Q: The target is an anti-sigma factor from Actinomycetes: MIIPEQVPPGRTLSVDVDGVPPVEPGPGVRVRTLPGMPGIRTWVIDLAPGAEWPGLDVHETCGEAYFVVSGEVIEGDRVHGPGTYVAFGPETSHRPRTETGARVFGFNHDVTA

The starting antibody Fv, with its heavy chain (HC) and light chain (LC) each numbered sequentially, is: VH: QVQLVQSGAEVKKPGSSVKVSCKASGGKLKFSIISWVRQAPGQGLEWMGWITPIDGKTNYAQKFQGRVIITADESSNTAYMELNSLKSEDTAVYYCAKGPKSNSIMSILDRSGAFVIWGQGTMVTVSS VL: DIVLTQTPLSLPVSLGDQASISCRSSQSVKNLLGENVLHWYLQKPGQSPKLLIYKASNRASGVPDRFSGSGSGTDFTLKISRVEAEDLGVYFCSQFSRDGTVTFGAGTKLELK

A: Every structure described here, and every gain, loss or lack of change in binding, is computed rather than measured.

Q: For the first trial, tell me what HC F31V+S107T does to affinity for the target.

A: It lowers predicted affinity sharply, so the starting sequence remains the working design. HC Phe31, in CDR-H1, lies against target Val58, Glu60 and Glu91, while HC Ser107, in CDR-H3, hydrogen-bonds to target Asp57. The variant cannot be placed reliably on the target, so its contacts are unknown. Valine may be too small to replace the ring, but either substitution could be responsible.

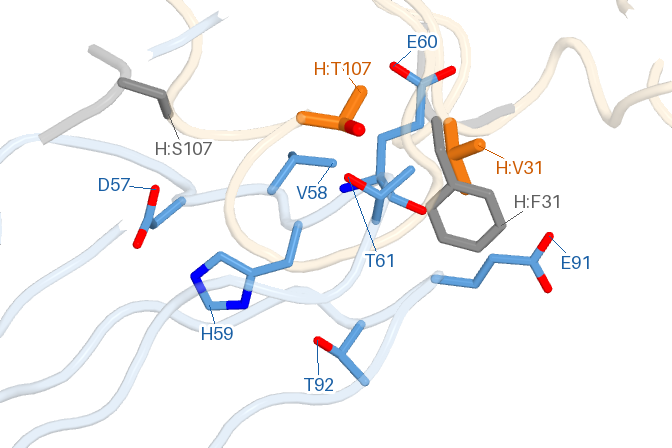
HC F31V+S107T is overlaid on the earlier pose near target Asp57, Val58, Glu60 and Glu91, with old side chains gray, new ones orange and target residues blue. Here and below, any dashes link polar atoms that lie close in one sampled model; the description keeps to bonds found in a majority of the models.

Q: Does HC P100A+D110T strengthen the binder's hold on the target?

A: Yes, it strengthens modelled binding, and both CDR-H3 substitutions enter the working design. HC Pro100 only grazes target Glu60, Thr112 and Ala113, and alanine grazes just the last. HC Asp110 forms a salt bridge with target Arg41, whereas threonine simply rests against it. Losing a salt bridge does not explain a gain. Threonine may cost less to bury, or removing proline may relax the loop.

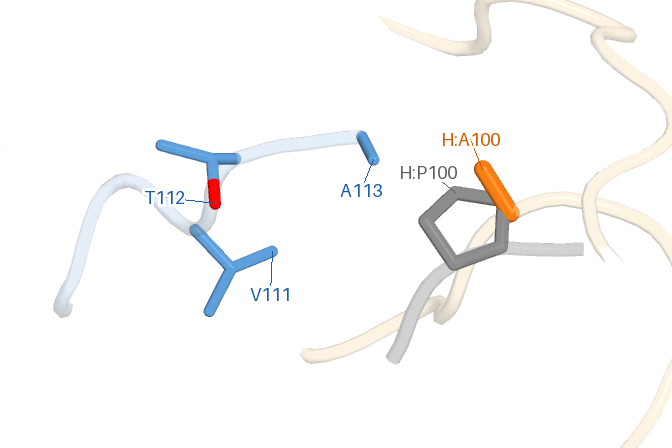
HC P100A is shown beside target Val111, Thr112 and Ala113.

Q: Claim: HC S104G + LC Y54I binds better than the working design. Agree or disagree?

A: Disagree; it is predicted to be about equal, and neither substitution is kept. In CDR-H3, HC Ser104 hydrogen-bonds to target Asn108. Glycine loses that bond, but the backbone of HC Asn103 picks one up to the same residue, perhaps compensating. At LC framework position 54, isoleucine covers target Thr112 and Ala113 as tyrosine does, suggesting that this contact needs no aromatic ring.

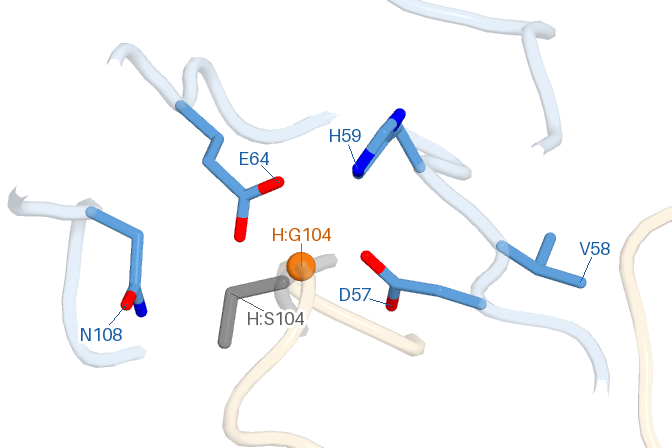
HC S104G is shown among target Asp57, Val58, His59, Glu64 and Asn108.

Q: Characterise the effect of HC F31I + LC L33Q on binding.

A: Strongly unfavourable: predicted binding falls a long way, and the pair is dropped. HC Phe31 sits on target Val58, Glu60 and Glu91, while LC Leu33, in CDR-L1, only brushes target Val23, Thr33 and Arg41. No trustworthy placement emerges for the variant. Both trials replacing HC Phe31 with a branched aliphatic residue fare very badly, which suggests that its flat ring matters, although neither changes it alone.

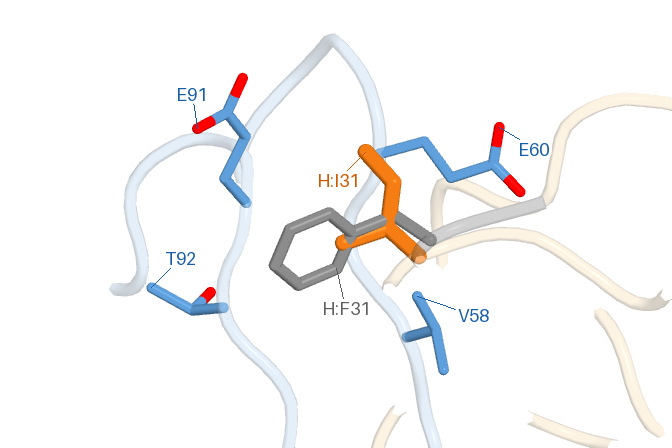
HC F31I is shown with target Val58, Glu60, Glu91 and Thr92.

Q: Does HC N103G+I108L hurt binding?

A: No, computed binding is essentially unchanged, and the working design stays. HC Asn103 hydrogen-bonds to target Thr61 and the backbone of Glu60 and Thr61, where glycine leaves only glancing contacts nearby. Further along CDR-H3, HC Ile108 touches target Trp53 and Pro54, and leucine shifts to Pro54 and Gly55. HC Ser102 also loses its hydrogen bonds, but HC Ser107 gains one to target Asp57, which may offset part of the loss.

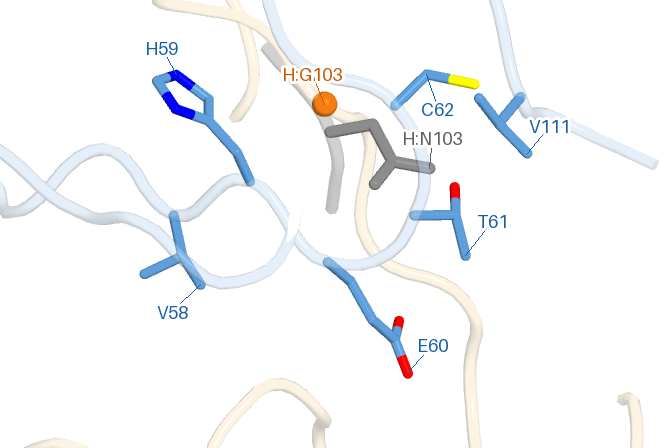
HC N103G is shown near target Glu60, Thr61 and Cys62.

Q: Tell me what HC K101P+M106I does to affinity.

A: It raises predicted affinity, and both CDR-H3 substitutions are carried forward. Their partners stay the same: target Glu60 and Thr61 for HC position 101, and target Val31 and Trp43 for HC position 106. Elsewhere, HC Ile108 now reaches target Pro25 and LC Leu33 settles against target Thr33, while HC Ser102 loses a hydrogen bond to the target Val58 backbone. Proline may steady the loop, and isoleucine offers the hydrophobic patch a less flexible side chain than methionine. Their contributions cannot be separated.

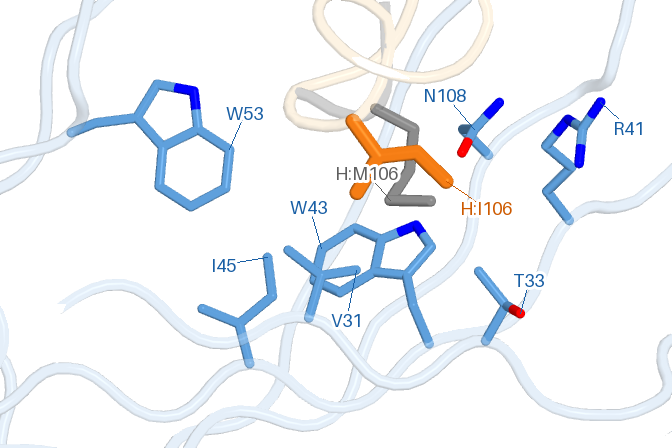
HC M106I is shown among target Val31, Thr33, Trp43 and Trp53.

Q: Does HC I54W+A100E strengthen the hold on the target?

A: No, modelled binding stays roughly where it was, so neither is adopted. In CDR-H2, tryptophan meets target Leu56 and Val58 just as HC Ile54 does, and its extra bulk finds no new partner. Neither alanine nor glutamate at HC position 100 makes a lasting contact.

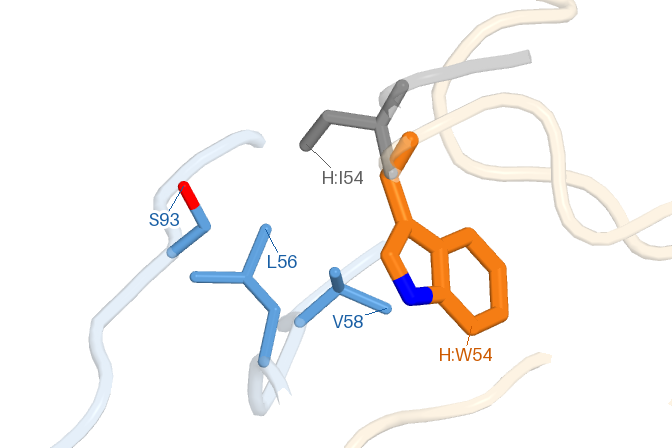
HC I54W is shown beside target Leu56, Val58 and Ser93.

Q: Claim: HC S104K+T110D is a better binder than the working design. Agree or disagree?

A: Disagree; it is predicted to bind worse and is discarded. HC Ser104 hydrogen-bonds to target Glu64 and Asn108, whereas lysine merely skims Asp57 and Glu64 despite their opposite charge. Neighbouring HC Ser102 and Ile105 lose backbone hydrogen bonds to target Glu60 and Asp57, as though the long side chain displaces the loop. HC Thr110 leans on target Arg41, but the restored aspartate makes no stable contact, so the original salt bridge does not return.

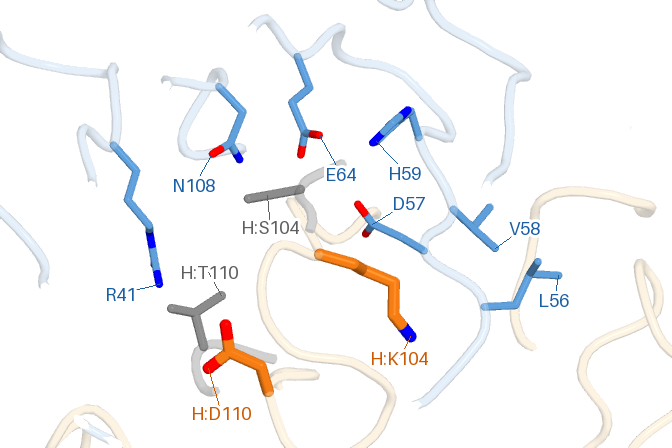
HC S104K+T110D is shown with target Arg41, Asp57, Glu64 and Asn108.

Q: How would you characterise the effect of HC A100Y+P101K?

A: Unfavourable: computed binding suffers, and the working design stands. Tyrosine at HC position 100 reaches target Glu60, Thr61 and Val111, which alanine does not. HC Pro101 lies against target Glu60 and Thr61, while lysine moves onto Val58 and bonds to Glu60 through its own backbone. These added contacts do not explain the decline, though losing proline's rigidity might.

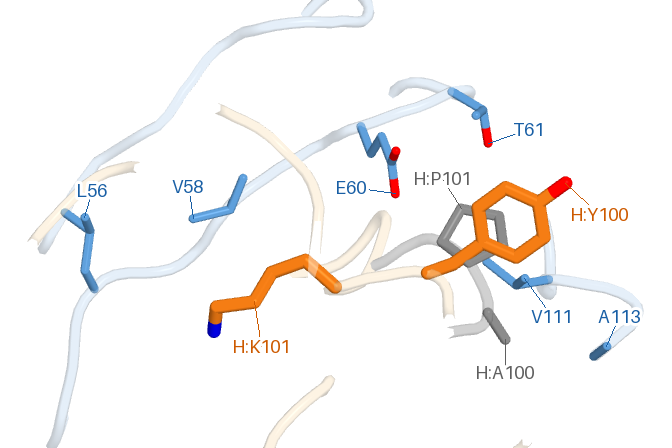
HC A100Y+P101K is shown near target Val58, Glu60, Thr61 and Val111, with the old binder overlaid on the new pose.

Q: Does HC N103V+I105H hurt binding?

A: Yes, it hurts predicted binding, and both are left out. HC Asn103 hydrogen-bonds along the target backbone from Glu60 to Cys62; valine cannot, and touches target Val111 instead. HC Ile105, also in CDR-H3, nestles among target Trp43, Trp53, Asp57, Glu64 and Pro96. Histidine keeps that position's backbone hydrogen bonds and adds a side-chain bond to target Glu64, while HC Ser104 loses its own. The cost could come from the missing asparagine bonds or from putting a polar ring in a largely hydrophobic pocket.

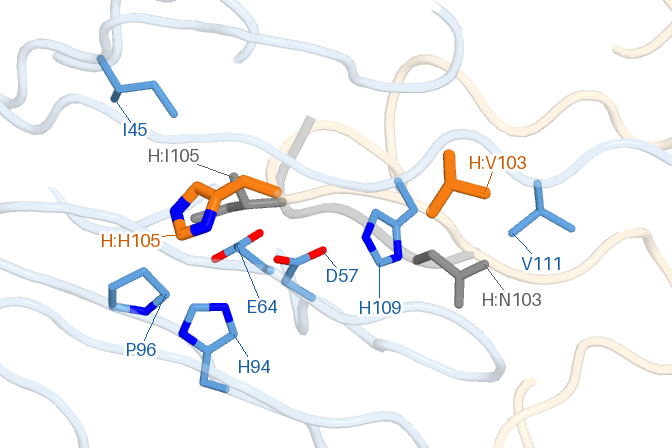
HC N103V+I105H is shown among target Ile45, Glu64, Pro96 and Val111.

Q: Tell me what HC I106M+I108E does to affinity.

A: It lowers expected affinity, so the pair is not kept. Methionine at HC position 106 retains target Val31 but trades Trp43 for Pro25 and Trp53. HC Ile108 lies against target Pro25 and Pro54, whereas glutamate finds no steady partner, plausibly because a charge suits those nonpolar rings poorly. HC Ser104 also loses its hydrogen bonds to target Glu64 and Asn108.

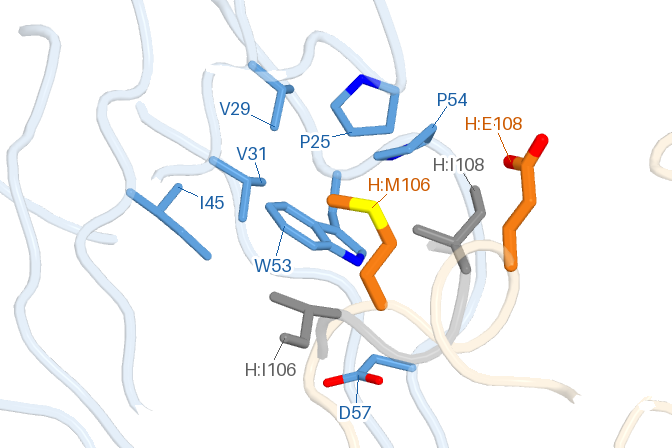
HC I106M+I108E is shown with target Pro25, Val31, Trp53 and Pro54.

Q: Does HC I105N+I106V strengthen the binder's grip?

A: No, modelled binding gets weaker, and both isoleucines stay. The backbone of HC Ile105 hydrogen-bonds to target Trp53, Asp57 and Glu64. Asparagine keeps only the first of those bonds and loses touch with target Pro96. Valine at HC position 106 holds target Val31 but exchanges Trp43 for Trp53, and HC Ser104 again loses its hydrogen bonds. Less hydrophobic bulk may seat the loop less well, disturbing its polar contacts too.

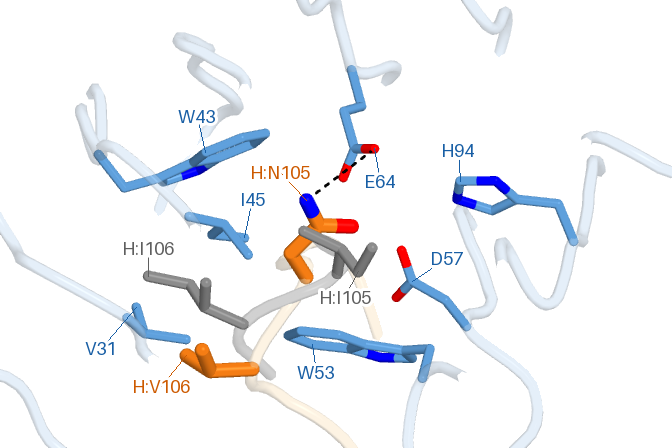
HC I105N+I106V is shown among target Val31, Trp43, Trp53, Asp57 and Glu64.

Q: Claim: HC I54V+S102L binds better than the working design. Agree or disagree?

A: Disagree; the prediction is about equal, and the working design is unchanged. Valine at HC position 54 keeps target Leu56 but no longer reaches Val58. In CDR-H3, leucine preserves the hydrogen bond that HC Ser102 makes to target Glu60. That bond joins two backbones, which probably explains why a very different side chain is tolerated.

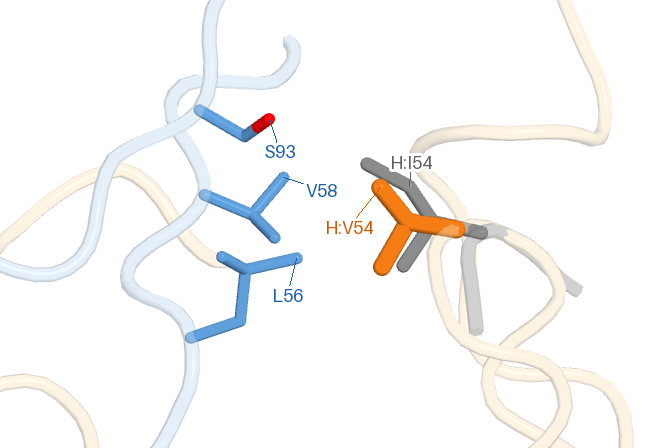
HC I54V is shown beside target Leu56, Val58 and Ser93.

Q: Characterise the effect of HC I54Y+S104T on binding.

A: Unfavourable: predicted binding declines, and neither is retained. Tyrosine covers target Leu56 and Val58 as HC Ile54 does, and threonine keeps the hydrogen bonds of HC Ser104 to target Glu64 and Asn108, so the contacts offer no explanation. Since tryptophan and valine appear tolerated at HC position 54, threonine's extra methyl group is a reasonable but unproven suspect.

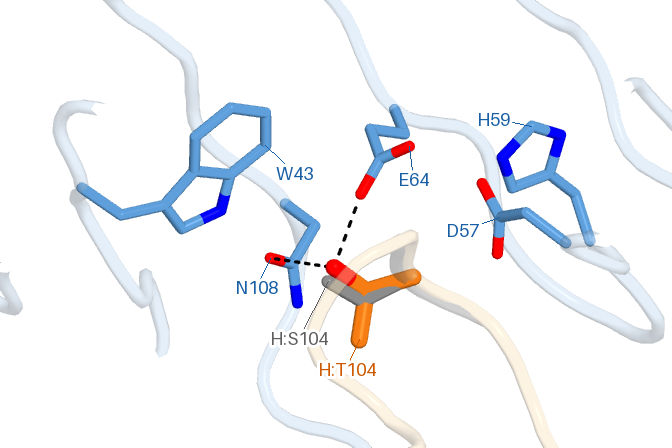
HC S104T is shown with target Trp43, Asp57, His59, Glu64 and Asn108.

Q: Which design comes out best overall?

A: The one carrying HC P100A+K101P+M106I+D110T. It is predicted to bind far better than the start, with moderate confidence in its modelled interface. Its sequence is: VH: QVQLVQSGAEVKKPGSSVKVSCKASGGKLKFSIISWVRQAPGQGLEWMGWITPIDGKTNYAQKFQGRVIITADESSNTAYMELNSLKSEDTAVYYCAKGAPSNSIISILTRSGAFVIWGQGTMVTVSS VL: DIVLTQTPLSLPVSLGDQASISCRSSQSVKNLLGENVLHWYLQKPGQSPKLLIYKASNRASGVPDRFSGSGSGTDFTLKISRVEAEDLGVYFCSQFSRDGTVTFGAGTKLELK

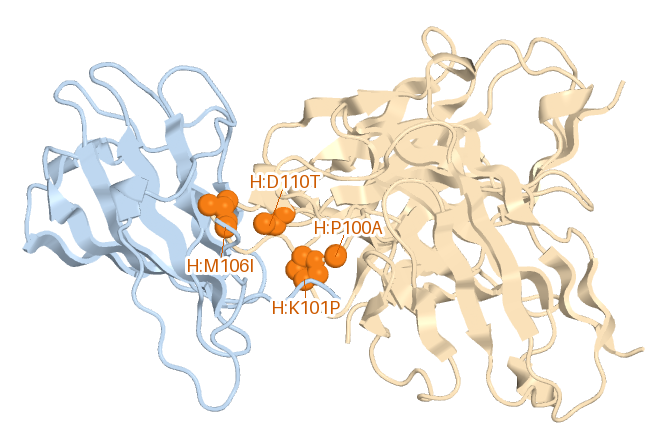
The whole final complex shows the target in pale blue and the binder in pale orange, with side chains that differ from the start as orange spheres.

Q: What does this target want from a binder?

A: The predictions favour a CDR-H3 with a hydrophobic centre: HC Ile105 against target Trp43, Trp53 and Pro96, HC Ile106 on target Val31 and Trp43, and a nonpolar residue at HC position 108 by target Pro54. They also favour the combination of HC Ala100, Pro101 and Thr110. HC Asn103 and Ser104 supply hydrogen bonds, though variants with glycine at either hold level, so fit may matter more than those bonds.

Outside that loop, the aromatic HC Phe31 appears important. Salt bridges from HC Lys28, HC Lys98 and LC Glu35 to target Glu91, Glu60 and Arg41, respectively, are present but untested. HC positions 54 and 102 and LC position 54 look more forgiving.

The predictions argue against replacing HC Phe31 with a branched aliphatic residue, enlarging HC Ser104, or making HC positions 105 and 108 polar or charged. Because every substitution comes paired with another, each of these preferences remains an inference.